# Fitting a Minibinder to Archaemetzincin

The surface of Haloarcula marismortui archaemetzincin covered by this 70-residue minibinder consisted mostly of loops. It offered an arginine-rich stretch, several aromatic and aliphatic side chains, and two histidines near a glutamate.

Target sequence: MHVDIVPVGEVSAQVKREASDGLRSVYDCEVSMHEPQSIPAGAYDGDRDQYRAEEFIDLARRVGSGGKNIAITPKDLFYRRRNYVFGLAYLGGSGSVISTYRLQTSSDGGFSNRSAGEIFSQRVRKEVVHEVGHTLGLEHCDNKRCVMNFSPTVRQVDVKEVSLCGSCQRNVL

Starting binder: QEDVLISIPIPPEPGDDENDVGDAALRYLVVLEDRNGDAAAISVYRKGRLRRVRDREEYERFLREYRRNQ

Modelled complex:
């Protein structure tokens, strides 16, 4: 399996590294990192100050050469009338996107012995693995520690592991 | 045909504890949306659990809520 990562906008080296390492580690796949792309024309919605997620997916599918394409962007995304999304994927399809905009850490006052950078890196890795999992046909998992668990907040993202549970592994690996 | 999994925040239902806070108060529909924008499947997330909606009356109620959010 081959995954094409398409950075859109200014995507840091840290984010690119976590995305590629996460996919290789979990799915044992080949990964191509593409050159950064400009924000799609017409993606911005001025009333929301947000960007249409589907435009990023479409761009990733055009730039990528394989069957699995994932856009990564620091821009805040929405889909139709939803307030925002961390990511979006076509179930069993070829396209996906994640946004790092809402994965940023808020200070939690030093009760964690992890740095803000480590927490952010793990959130990026988890969301990338999650959305690509959807493109492989994985739905949401009831196991709260599985990366495929439905996690509507970053607190729930932080609780789960980056890995697939045994059941999800048997479905795709 | 490619379907997309989306989530929609929803209000509390009759019988929900209005004193629920934090994650216990989170309620969503998780909808498998086809390319025409129609719901192929609906699940409800509440009390930290995601459940496929199979009851006909419940499904039609959530389908109306989903359509209101399009």
């Amino acid at each position: 399996m081959h995954v094409d990562i398409v950075p859109v906008g200014e995507v840091s080296a840290q984010v690119k590294r976590e995305a590629s390492d996460g996919l290789r580690s979990v799915y044992d796949c080949e990964v191509s990192m593409h050159e950064p792309q400009s924000i799609p024309a017409g993606a911005y919605d001025g009333d929301r100050d947000q960007y249409r997620a589907e435009e990023f997916i479409d761009l990733a599918r055009r730039v990528g050469s394989g069957g699995k394409n994932i856009a990564i962007t620091p821009k805040d995304l929405f889909y139709r009338r939803r307030n925002y999304v961390f990511g979006l994927a076509y179930l069993g399809g070829s396209g996906s996107v994640i946004s790092t905009y809402r994965l940023q850490t808020s200070s939690d006052g030093g009760f964690s012995n992890r740095s803000a950078g480590e927490i952010f890196s793990q959130r990026v890795r988890k969301e990338v693995v999650h959305e690509v999992g959807h493109t492989l046909g994985l739905e949401h998992c009831d196991n709260k520690r599985c990366v495929m668990n439905f996690s509507p907040t970053v607190r729930q993202v932080d609780v789960k592991e980056v890995s697939l549970c045994g059941s999800c592994q048997r479905n795709v690996l | 045909q490619e379907d997309v999994l989306i989530s929609i925040p929803i209000p509390p239902e009759p019988g929900d504890d209005e004193n629920d806070v934090g994650d216990a108060a989170l309620r969503y529909l998780v909808v498998l949306e086809d390319r025409n924008g129609d719901a192929a499947a609906i699940s409800v997330y509440r009390k930290g659990r995601l459940r496929r909606v199979r009851d006909r009356e419940e499904y039609e109620r959530f389908l109306r809520e989903y359509r209101r959010n399009q």

The binder laid its first strand along target Y79, R82, L88, Y90 and H134, while its second and third strands covered target F150 and P152. All structures and outcomes here came from a structural model and remain plausible predictions, unverified by measurement. Each mutant was made from the best design so far, the incumbent, and compared with it. Every mutation was in the binder.

## 1. E33W

With E33W in the second strand, the mutant was a far poorer predicted binder. The glutamate had formed salt bridges with target R80 and R82 and a hydrogen bond with Y79, whereas tryptophan only grazed R80. This basic loop apparently suited a negative charge better than a bulky ring.

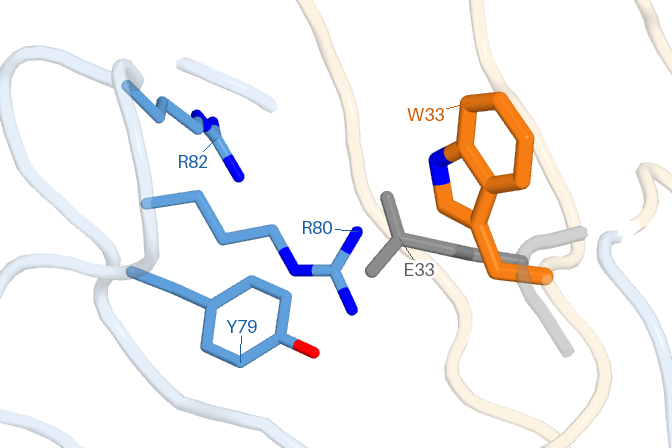
E33W beside target Y79, R80 and R82, with the old side chain gray, the new one orange and target residues blue. Throughout, dashed lines are the polar contacts of just the one model drawn; the text counts only contacts that most of the models share.

## 2. E2W and Y45L

Pairing E2W in the N-terminal loop with Y45L in the third strand was predicted to be severely damaging. E2 had made a salt bridge with target R61, and Y45 had rested against target F150 and P152. The mutant could not be placed reliably, and the effects of losing the charge and the ring could not be separated.

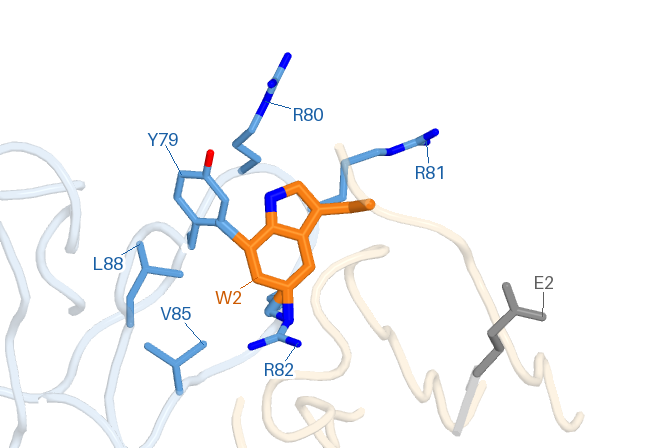
E2W, with the old binder overlaid on the new pose, near target Y79, R80, R81, R82, V85 and L88.

## 3. D3V and V4D

The mutant carrying D3V and V4D, at the entry to the first strand, underperformed badly in silico. No dependable binding arrangement emerged. D3 had shared a backbone hydrogen bond with target L91, and V4 had nestled among target Y79, L88 and Y90. Burying a carboxylate in that nonpolar cluster was probably costly, although neither mutation was tested alone.

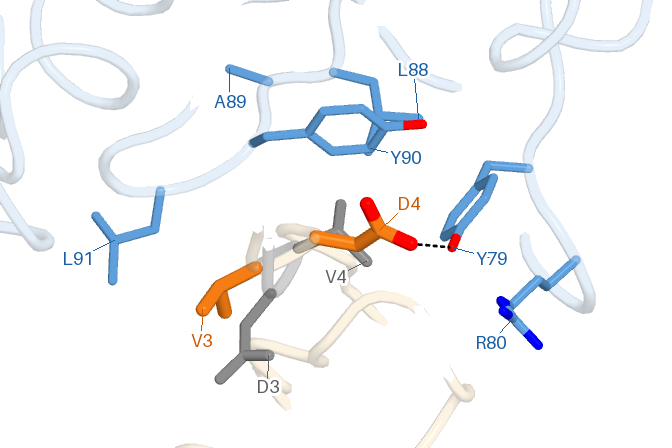
D3V and V4D with target Y79, R80, L88, A89, Y90 and L91.

## 4. D3Y

D3Y, in the N-terminal loop, gave a better predicted binder, which became the incumbent. The backbone hydrogen bond to target L91 persisted. Elsewhere, binder D23 met target Q156, and binder R35 gained a backbone hydrogen bond to target R80. The tyrosine ring itself made no target contact that explained the gain.

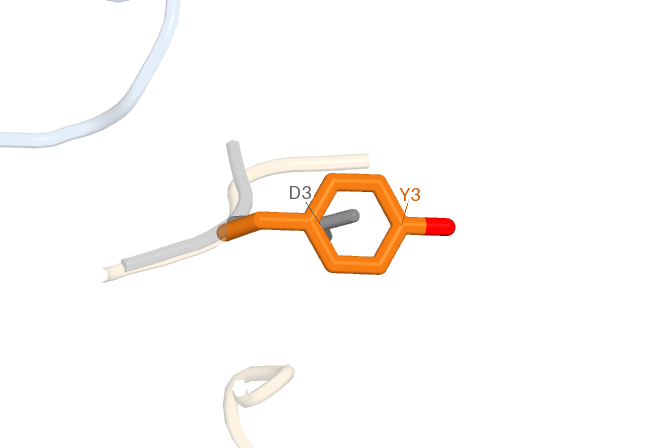
D3Y, with no target residue near enough to draw.

## 5. N36Y

N36Y, in the loop after the second strand, left predicted binding about the same and was not kept. Both side chains merely brushed target R80, so the ring seemed to add little at this edge.

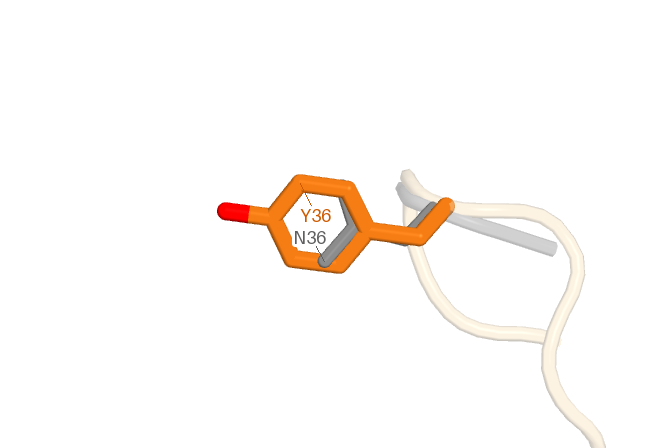
N36Y, with no target residue close enough to appear.

## 6. E2Y

Carrying E2Y near the N-terminus, the next mutant was predicted to bind more weakly. Tyrosine still lay against target Y90 but could not replace the salt bridge to R61. Binder D23 also lost its bridge to target R155. The charge at position 2 probably mattered, though these wider shifts may have contributed.

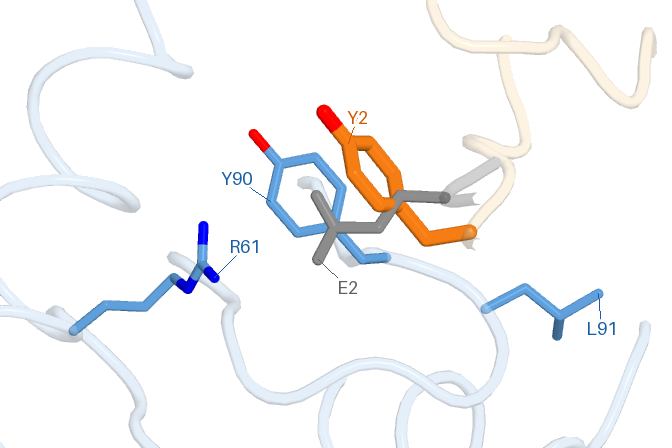
E2Y beside target R61, Y90 and L91.

## 7. L26Y

L26Y, in the loop before the second strand, was computed to be highly unfavorable. Leucine had only skimmed target P152, T153 and Q156. Tyrosine settled against T153, but the binder lost its salt bridge to target R155 and a backbone hydrogen bond to target K144. Accommodating the ring may have disturbed the fit.

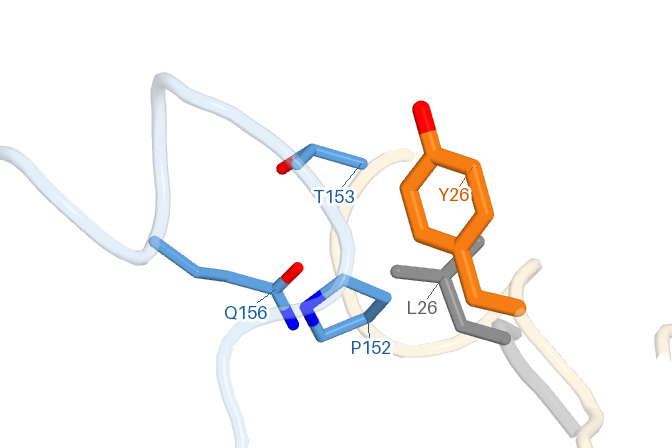
L26Y with target P152, T153 and Q156.

## 8. L26M

At the same position, L26M produced a much poorer predicted binder. Methionine held no lasting target contact, and salt bridges from binder D23 and R52 to target R155 and E139, respectively, disappeared. Together, the two replacements suggested that leucine's shape helped organize this loop despite its faint contact with the target.

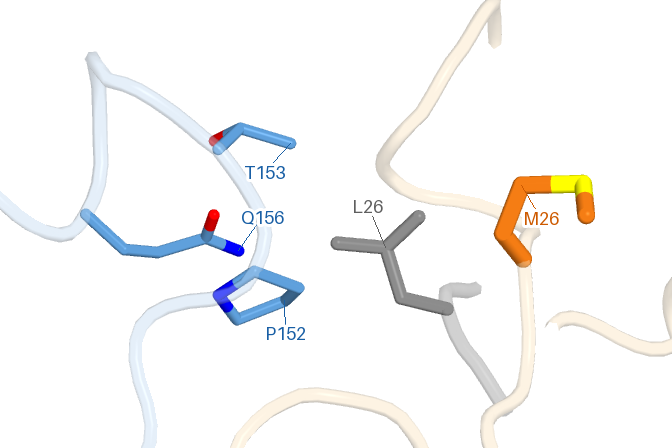
L26M with target P152, T153 and Q156.

## 9. I6V and N69Q

Combining I6V in the first strand with N69Q in the helix, this mutant slightly outperformed the incumbent in silico, and both mutations were carried forward. Valine touched target Y79 and R82, where isoleucine had touched only Y79, while position 69 stayed marginal to target R81. Binder L5 shifted from target H134 toward E139 and H140. The strand may have seated better, but neither mutation could be credited alone.

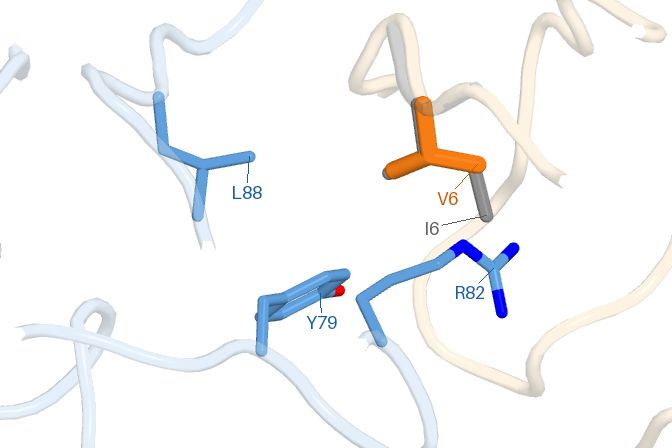
I6V among target Y79, R82 and L88.

## 10. E33D

Shortening the second-strand acid with E33D was predicted to be tolerated, without displacing the incumbent. Aspartate kept the salt bridge to target R80 and lost the one to R82, which instead hydrogen-bonded to binder S7. Set beside E33W, this suggested that an acid able to reach R80 was enough.

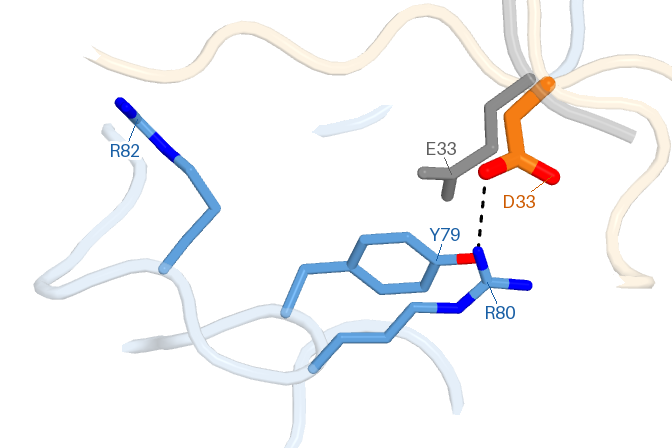
E33D beside target Y79, R80 and R82.

## 11. Y3V and I8D

Y3V in the N-terminal loop and I8D in the first strand were together predicted to be very damaging. The mutant's position on the target became uncertain. Y3 had bonded to target L91 through its backbone, and I8 had leaned on target R82. Aspartate may have been a poor substitute for that packing, even beside an arginine, but losing the tyrosine could also have hurt.

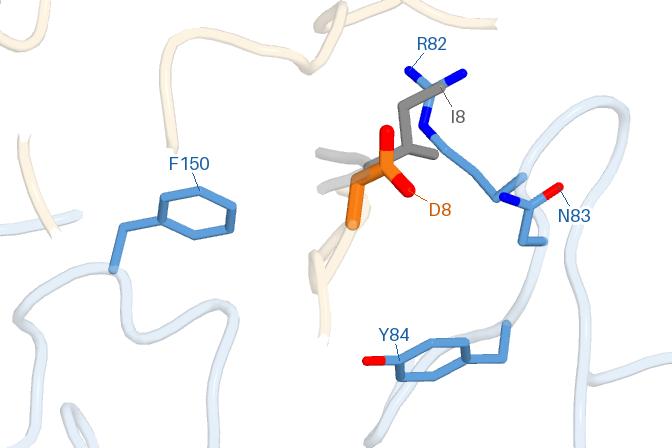
I8D, with the old binder overlaid on the new pose, near target R82, N83, Y84 and F150.

## 12. R35E

Reversing a loop charge with R35E made little difference in silico, and the incumbent stayed. Arginine had formed a backbone hydrogen bond to target R80, which glutamate scarcely reached. No salt bridge formed, perhaps explaining why a complementary charge brought no benefit.

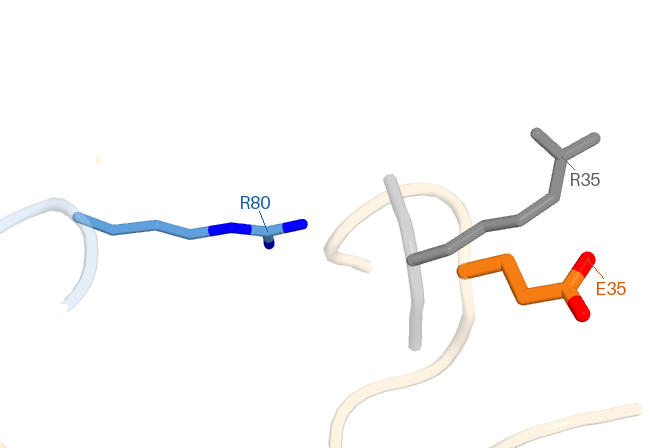
R35E beside target R80.

## 13. D23Y

The loop mutation D23Y was computed to be roughly neutral and was not retained. It exchanged a salt bridge with target R155 for a hydrogen bond to that residue and packing against R155 and Q156. Binder Y45 meanwhile lost contact with target P152 and Q156, so gains and losses plausibly cancelled.

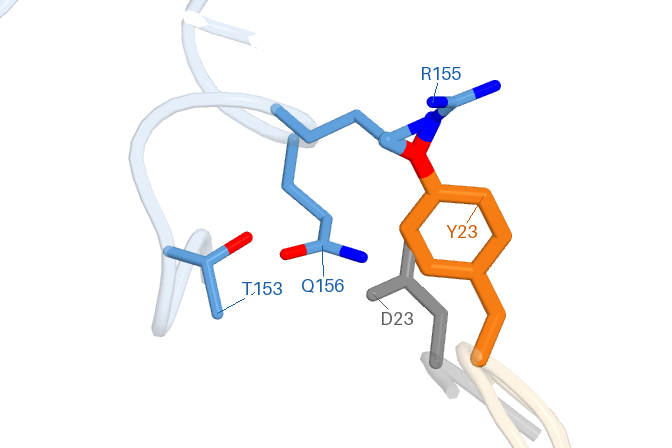
D23Y with target T153, R155 and Q156.

## 14. N36W

With N36W in the loop after the second strand, the mutant underperformed in silico. Tryptophan, like asparagine, hardly met target R80, but binder D34 lost its backbone hydrogen bond there and binder V6 left target R82. Since tyrosine had been tolerated, the larger indole may have exceeded the room in this loop.

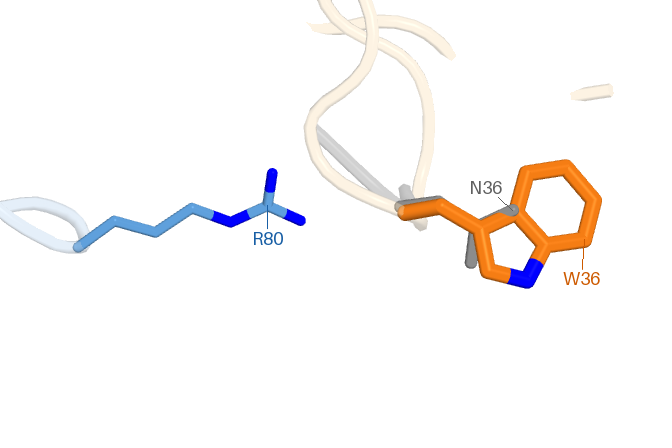
N36W beside target R80.

## 15. Y45V

Y45V, in the third strand, was computed to be unfavorable. Tyrosine had spanned target F150 and P152 and hydrogen-bonded to Q156, whereas valine reached only F150. A short, branched side chain seemed to cover this patch less well than a ring.

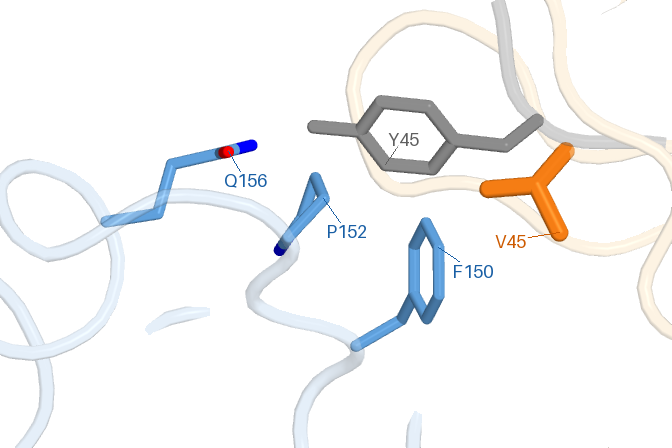
Y45V against target F150, P152 and Q156.

## 16. L5F

The first-strand mutant L5F was predicted to bind more tightly and became the incumbent. Leucine had contacted target E139 and H140, and phenylalanine kept both while adding L91 and H134. Its broad ring likely filled the site more completely, engaging both histidines where leucine had tended to shift between them.

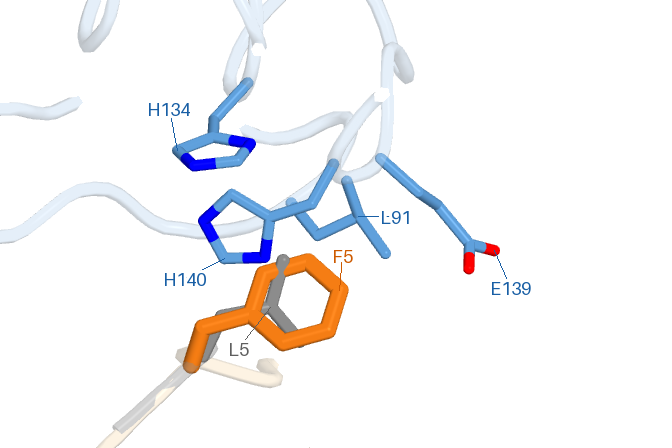
L5F among target L91, H134, E139 and H140.

## 17. Y45F

Removing a third-strand hydroxyl with Y45F left predicted binding essentially unchanged, so tyrosine stayed. Phenylalanine covered target F150 and P152 just as tyrosine had. Alongside Y45V, this pointed to the ring as the useful part of the residue.

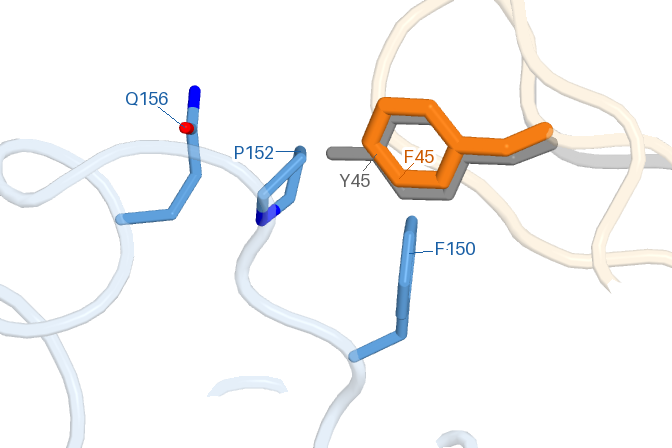
Y45F against target F150, P152 and Q156.

## 18. F5A and V30D

F5A and V30D, in the first and second strands, made a far poorer predicted binder. Alanine retained only glancing contact with target H134 and H140, giving up L91 and E139. Aspartate still met target F150, as valine had, and added a hydrogen bond to H140. An emptied site and a partly buried charge were both plausible costs, and this mutant did not distinguish them.

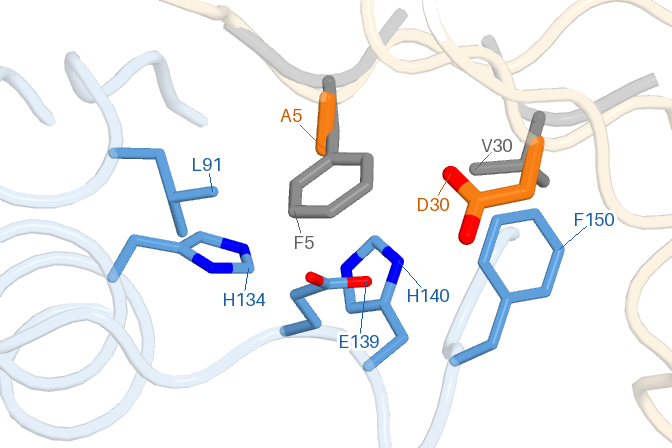
F5A and V30D with target L91, H134, E139, H140 and F150.

## What the predictions favored

The best design was mutant 16, carrying D3Y, L5F, I6V and N69Q. It was a far better predicted binder than the start.

Final binder: QEYVFVSIPIPPEPGDDENDVGDAALRYLVVLEDRNGDAAAISVYRKGRLRRVRDREEYERFLREYRRQQ

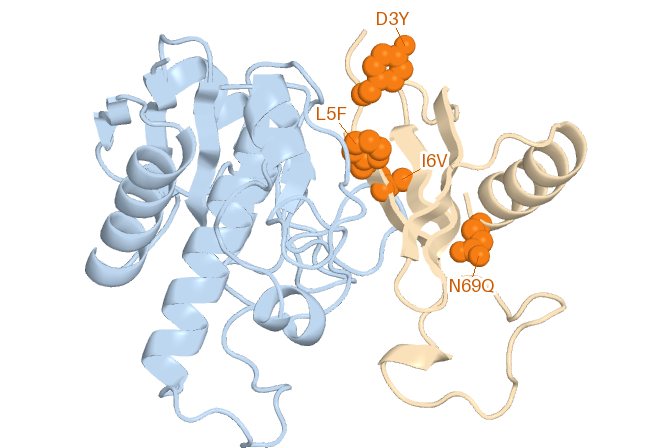
The final complex, with the target pale blue, the binder pale orange and side chains differing from the start as orange spheres.

At the center, the predictions favored a largely nonpolar first strand: V4 against target Y79, L88 and Y90, phenylalanine at position 5 against target H134 and H140, and V6 and I8 along target R82. Binder Y28, V30 and an aromatic ring at position 45 covered the patch around target F150. Tyrosine was preferred to aspartate at position 3, although only its backbone engaged the target.

Around the edge, they favored acids at binder positions 2 and 33, facing target R61 and R80, and leucine at 26, while positions 23 and 35 tolerated the changes tried. They argued against replacing those two acids with aromatics, shrinking the ring at 45 or placing tryptophan at 36. On the less certain evidence of paired mutations, they also disfavored alanine at position 5 and aspartate at the packing positions 4, 8 and 30.